Engineer: What is the target?

Analyst: A UPF0033 domain-containing protein from Moorellaceae, possibly just one domain of it. The site is a mostly helical patch where hydrophobic side chains lie beside charged ones. Every structure and binding outcome here comes from prediction, not measurement.

Engineer: The target sequence is: MAVYRLDTCGEMCPIPIVRTKVKLKELQPGDLLIVTSDHSCTSRSLAETVQKMGHRVEVREVAHGVWEVVIEKV

The starting nanobody, numbered sequentially along its chain, is: EVQLVESGGGLVQAGGSLRLSCVASGIDISDHVLAWYRQPPGNERDWVATIDGDELFYADSVKGRFTVSRDNAKNTLYLQMNSLEPEDTATYYCWDVNDEIWGQGTLVTVSS

The predicted pose of the binder on its target:
Amino acid sequence: MAVYRLDTCGEMCPIPIVRTKVKLKELQPGDLLIVTSDHSCTSRSLAETVQKMGHRVEVREVAHGVWEVVIEKV
Amino acid sequence: EVQLVESGGGLVQAGGSLRLSCVASGIDISDHVLAWYRQPPGNERDWVATIDGDELFYADSVKGRFTVSRDNAKNTLYLQMNSLEPEDTATYYCWDVNDEIWGQGTLVTVSS
Repeated sequence: MAVYRLDTCGEMCPIPIVRTKVKLKELQPGDLLIVTSDHSCTSRSLAETVQKMGHRVEVREVAHGVWEVVIEKV
Repeated sequence: EVQLVESGGGLVQAGGSLRLSCVASGIDISDHVLAWYRQPPGNERDWVATIDGDELFYADSVKGRFTVSRDNAKNTLYLQMNSLEPEDTATYYCWDVNDEIWGQGTLVTVSS
């Protein structure tokens, strides 16, 4: 299991989602990808997209206005 | 050496059209996610369009006027820009999302 991080602060849809999809293709099942965003709408949309792809996902607020979308590749 | 090289920029009158090209060398971009950005004079880069397989995405400001496409045989990304407005004046960059590589840019100037 490896842990990867992707910082998408300052970026708006669809860019954070597209970057996340690209990064997930490079990972192995069981790896974690933590995507940081400063837009709650982007975080929710990303979580929904990743969940539809079949991966496990959790969204947590780590600072005021900053979210982490924690993705486990399945 | 991996490079993205934009071309096709120039001076055009409002209402006119241009087609930009972004040729990749050193990598095969046929299954990559690609994007166009633009940087107006004195401003930050703004997202314009993205192509992800068969999915096409556009900024609201360019929907219906700009079309992104690619020709995998030529390893090239295109941006067809129609109904150009002075506000479209910017340096246009292509970006390979997979490799996180930017092109050098091509200047588009739209006169009124």

How do they meet?

Analyst: The binder's Trp47 lies against the target's Pro14 and Ile15, and its Phe57 against Pro14. Its Val33, Trp95, Val97 and Asn98 together cover the target's Val18, Arg19 and Val22, while its Asp52 and Glu55 form salt bridges with the target's Lys21. This design is the first parent, and any mutant that scores above the parent replaces it.

Engineer: What does Glu55→Ile do in the binder's CDR2?

Analyst: Computed binding goes down. Glutamate pairs with the target's Lys21, whereas the isoleucine mutant cannot be placed reliably on the target. Losing that charge pair is the likely cost.

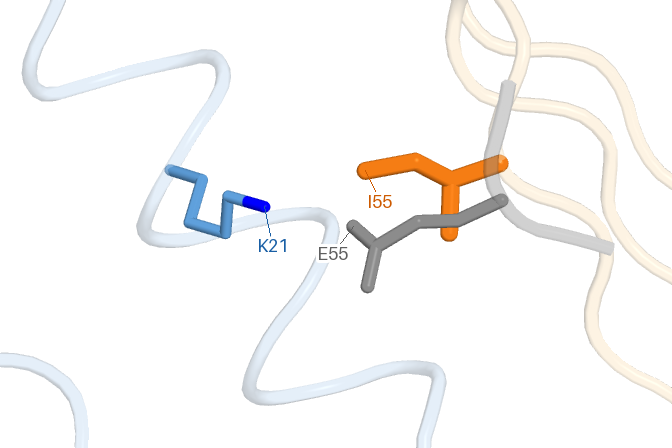
Glu55→Ile beside the target's Lys21, with the old side chain gray, the new one orange and target residues blue. Throughout, dashed lines are the polar contacts of just the one model drawn; only those that persist from model to model count as bonds in the text.

Engineer: And Asn98→Gln, in CDR3?

Analyst: It scores below the parent. Asparagine rests against the target's Val22. Glutamine keeps the amide and adds a carbon, but leaves the binding position uncertain, so the shorter side chain may simply fit better.

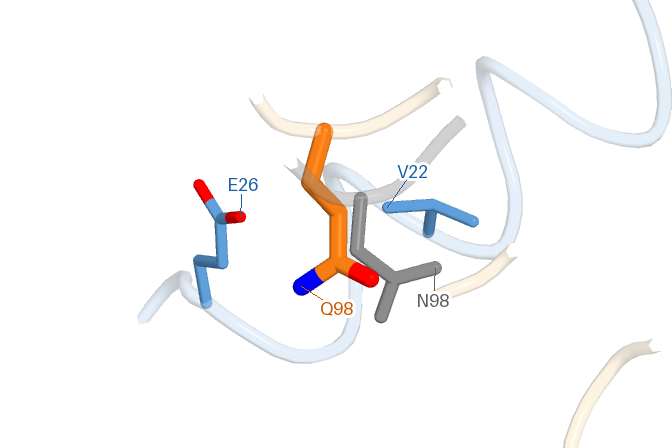
Asn98→Gln with the target's Val22 and Glu26.

Engineer: How does Asp52→Leu fare in CDR2?

Analyst: The change is predicted to be damaging. Leucine is close to aspartate in size but cannot keep its salt bridge to the target's Lys21, and no dependable arrangement of the complex emerges.

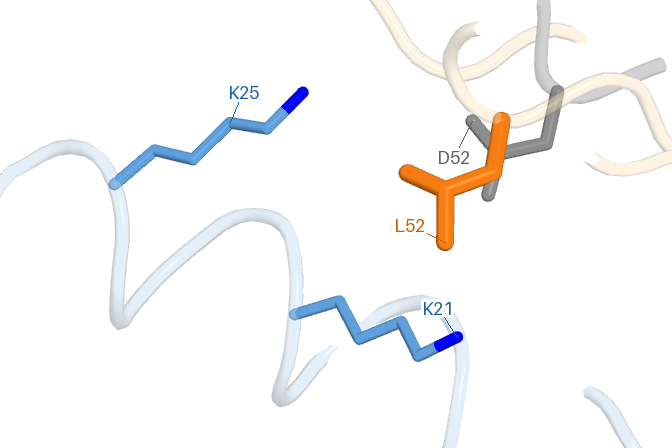
Asp52→Leu with the target's Lys21 and Lys25.

Engineer: What about Asp52→Ile?

Analyst: The modelled interaction gets weaker, and the placement is again unclear. Two differently branched hydrocarbons give the same result, which suggests that the missing charge opposite the target's Lys21 matters more than shape.

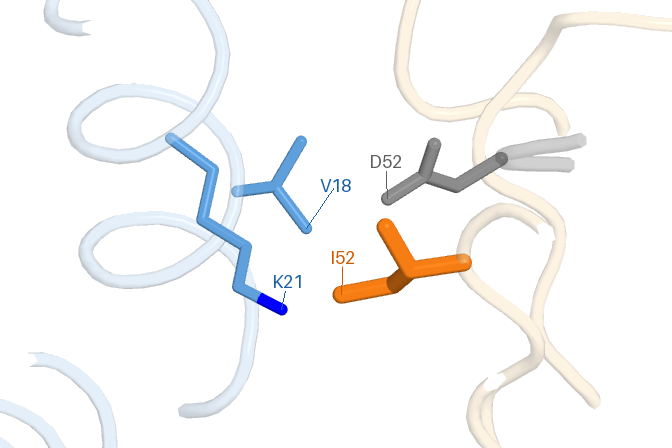
Asp52→Ile with the target's Val18 and Lys21.

Engineer: What happens with Trp95→Leu in CDR3?

Analyst: It is computed to be unfavorable. Tryptophan lies against the target's Arg19, and a broad aromatic ring generally suits arginine's flat, charged end. Leucine offers no such surface, which may be why this mutant has no well-defined position.

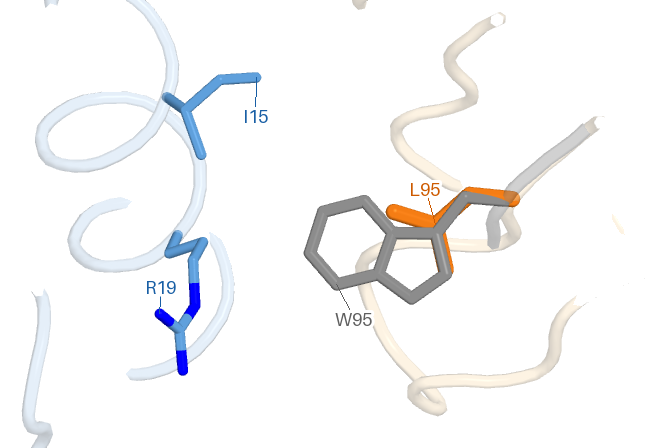
Trp95→Leu, laid onto the parent's pose, with the target's Ile15 and Arg19.

Engineer: And Glu100→Tyr, further along that loop?

Analyst: This mutant scores below the parent. The glutamate makes no consistent contact with the target, yet with tyrosine the docking becomes uncertain. The contacts do not explain it.

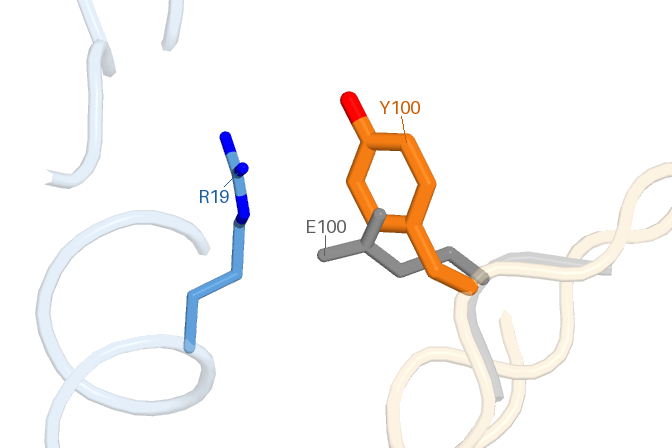
Glu100→Tyr with the target's Arg19.

Engineer: What does Val97→Gln do, also in CDR3?

Analyst: Computed binding falls. Valine sits among the target's Val18, Arg19 and Val22, while the glutamine mutant has no trustworthy placement. A polar amide is probably a poor match for that largely hydrocarbon surface.

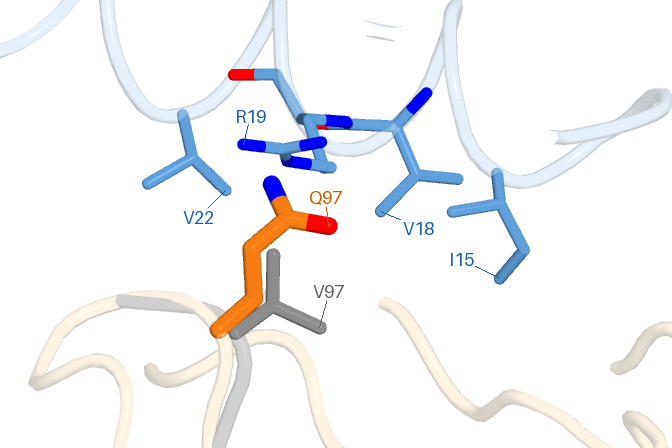
Val97→Gln, laid onto the parent's pose, with the target's Ile15, Val18, Arg19 and Val22.

Engineer: How about Thr50→Ile in CDR2?

Analyst: It is predicted to be advantageous, and this mutant becomes the parent. Threonine only grazes the target's Ile15 and Val18, whereas isoleucine settles against Pro14 and Ile15. Trading a hydroxyl for a larger hydrocarbon group plausibly suits those nonpolar neighbors.

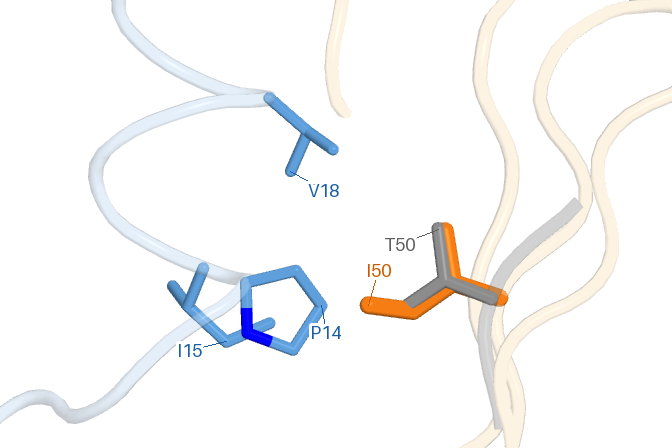
Thr50→Ile with the target's Pro14, Ile15 and Val18.

Engineer: On that parent, what does Asn98→Ile do?

Analyst: The modelled interaction gets much weaker. Isoleucine might seem a natural partner for the target's Val22, which asparagine touches, but the complex is left poorly defined. Since glutamine also scores lower, asparagine's particular shape or its backbone preferences may matter to this loop.

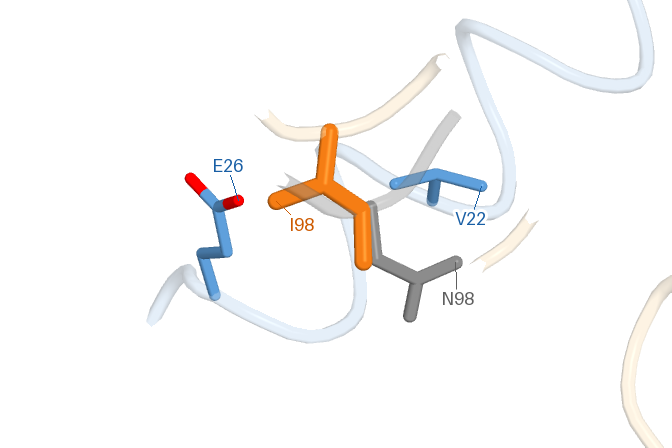
Asn98→Ile with the target's Val22 and Glu26.

Engineer: And Val97→Phe?

Analyst: Computed binding goes up, so Phe97 is carried forward with Ile50. In the parent, valine touches the target's Arg19 and Val22, while phenylalanine touches Val18 and Arg19. The ring may cover that valine and arginine more effectively. The gain comes even though the binder's Ile50 loses its contacts with the target's Pro14 and Ile15.

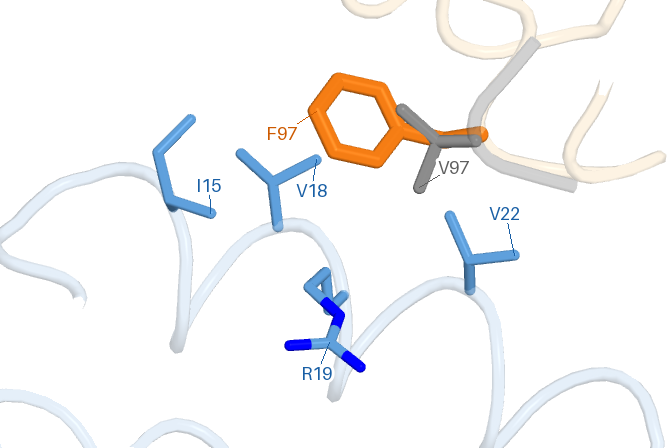
Val97→Phe with the target's Ile15, Val18, Arg19 and Val22.

Engineer: What comes of Asp52→Tyr?

Analyst: It is computed to be unfavorable. Tyrosine still lies against the target's Lys21, but the salt bridge is gone, and the binder's Asn98 also loses touch with the target's Val22. Touching the lysine apparently does not substitute for pairing with its charge.

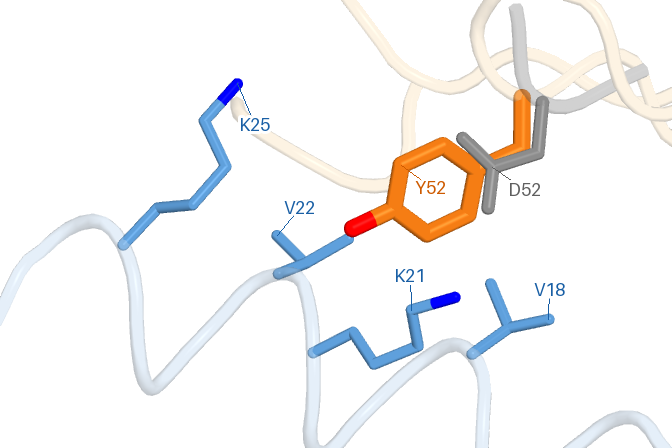
Asp52→Tyr with the target's Val18, Lys21, Val22 and Lys25.

Engineer: And Phe97→Ile?

Analyst: That scores below the parent. The side chain's contacts shift from the target's Val18 and Arg19 to Arg19 and Val22, as with the earlier valine. The binder's Ile50 regains the target's Ile15, but that seemingly does not make up for losing the ring.

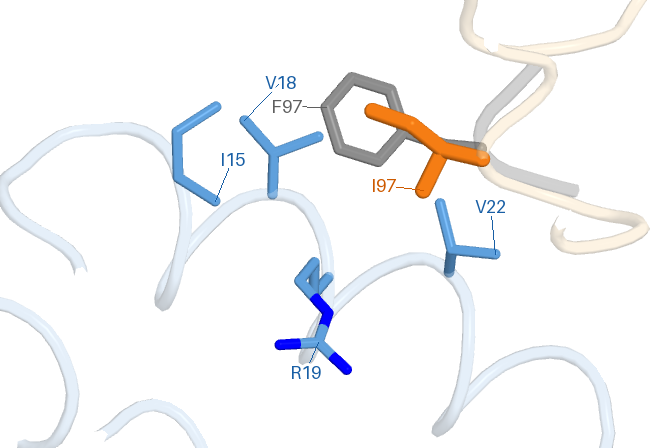
Phe97→Ile with the target's Ile15, Val18, Arg19 and Val22.

Engineer: What does Val33→Ser do in CDR1?

Analyst: The modelled interaction gets stronger, and Ser33 joins Ile50 and Phe97 in the parent. Valine presses against the target's Val18 and Val22, which serine only brushes. Meanwhile the binder's Asp52 gains contact with the target's Val18, and its Phe97 with Ile15. A smaller residue may give those neighbors room to settle closer.

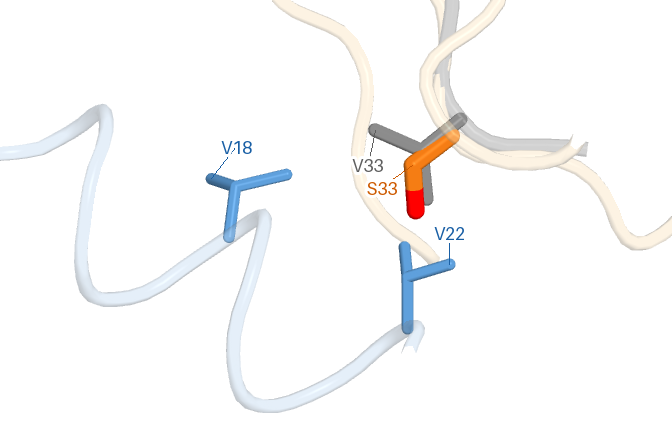
Val33→Ser with the target's Val18 and Val22.

Engineer: How does Asp52→Glu compare?

Analyst: It is predicted to be tolerated, scoring about level with the parent, so Asp52 stays. Glutamate keeps both the contact with the target's Val18 and the salt bridge to Lys21, and adds some packing along the lysine. Alongside leucine, isoleucine and tyrosine, this points to negative charge as the requirement, with some freedom in length.

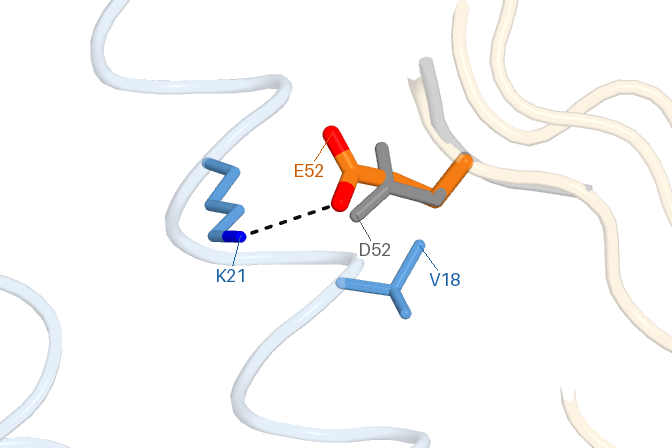
Asp52→Glu with the target's Val18 and Lys21.

Engineer: What about Phe97→Trp?

Analyst: Computed binding drops sharply. Both rings touch the target's Ile15, Val18 and Arg19, so the contacts alone do not account for it. The larger ring may fit the same space less comfortably.

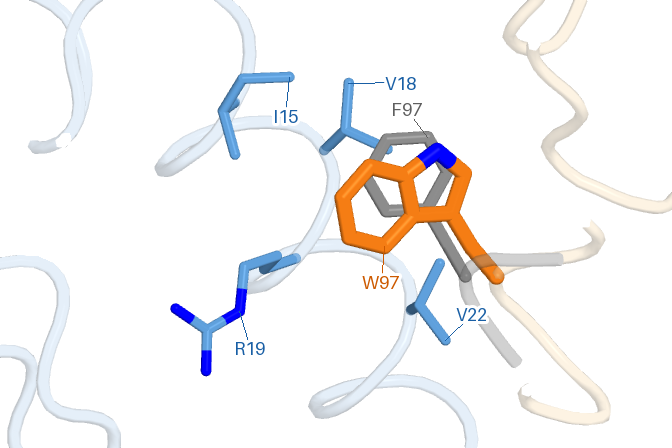
Phe97→Trp with the target's Ile15, Val18, Arg19 and Val22.

Engineer: And Phe97→Leu?

Analyst: It scores far below the parent. Of phenylalanine's target partners, leucine keeps only Val18, losing Ile15 and Arg19. Hydrophobicity alone seems insufficient here, and the size and flatness of the phenyl ring probably both count.

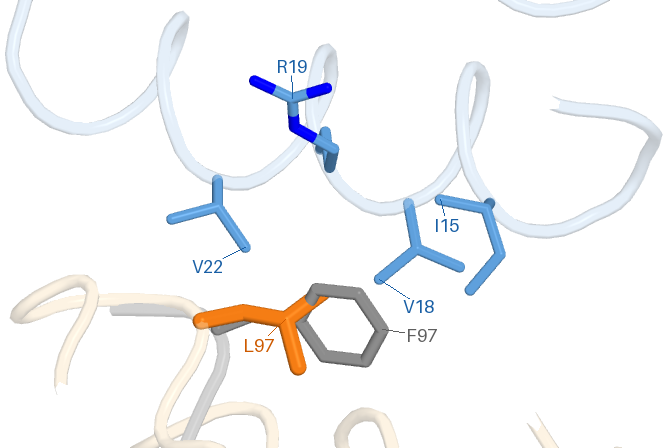
Phe97→Leu with the target's Ile15, Val18, Arg19 and Val22.

Engineer: Which design is best overall?

Analyst: The one carrying Val33→Ser + Thr50→Ile + Val97→Phe. Its computed binding is far above the start's, though the predicted interface is only moderately confident.

Its sequence is: EVQLVESGGGLVQAGGSLRLSCVASGIDISDHSLAWYRQPPGNERDWVAIIDGDELFYADSVKGRFTVSRDNAKNTLYLQMNSLEPEDTATYYCWDFNDEIWGQGTLVTVSS

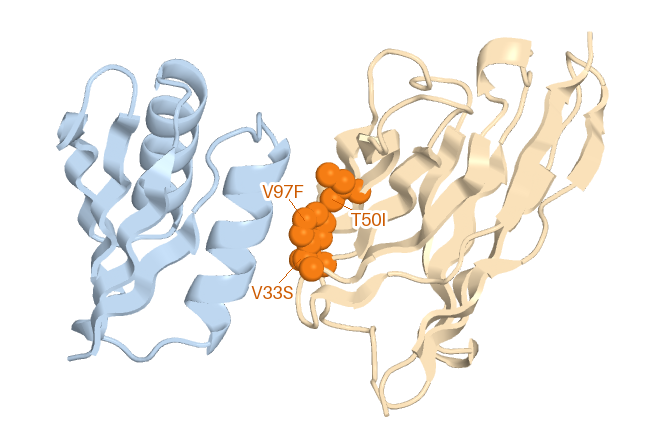
The whole final complex, with the target pale blue, the binder pale orange and side chains that differ from the start as orange spheres.

Engineer: So what does this target want from a binder?

Analyst: The predictions favor nonpolar cover for its helical patch and acidic partners for its Lys21. On the binder, that means phenylalanine at 97, spanning the target's Ile15, Val18 and Arg19, with aspartate or glutamate at 52 and glutamate at 55. Asparagine is preferred at 98, against the target's Val22. The binder's Trp47 and Phe57 cover the Pro14 end, although no mutant tests them.

The predictions also favor a small serine at binder position 33 and isoleucine at 50, which helps when introduced but makes no firm contact in the final model. They disfavor hydrophobic replacements for the acids at 52 and 55, glutamine or isoleucine at 98, leucine at 95 and tyrosine at 100. At 97, they argue against a polar amide, an aliphatic side chain or a ring as large as tryptophan's.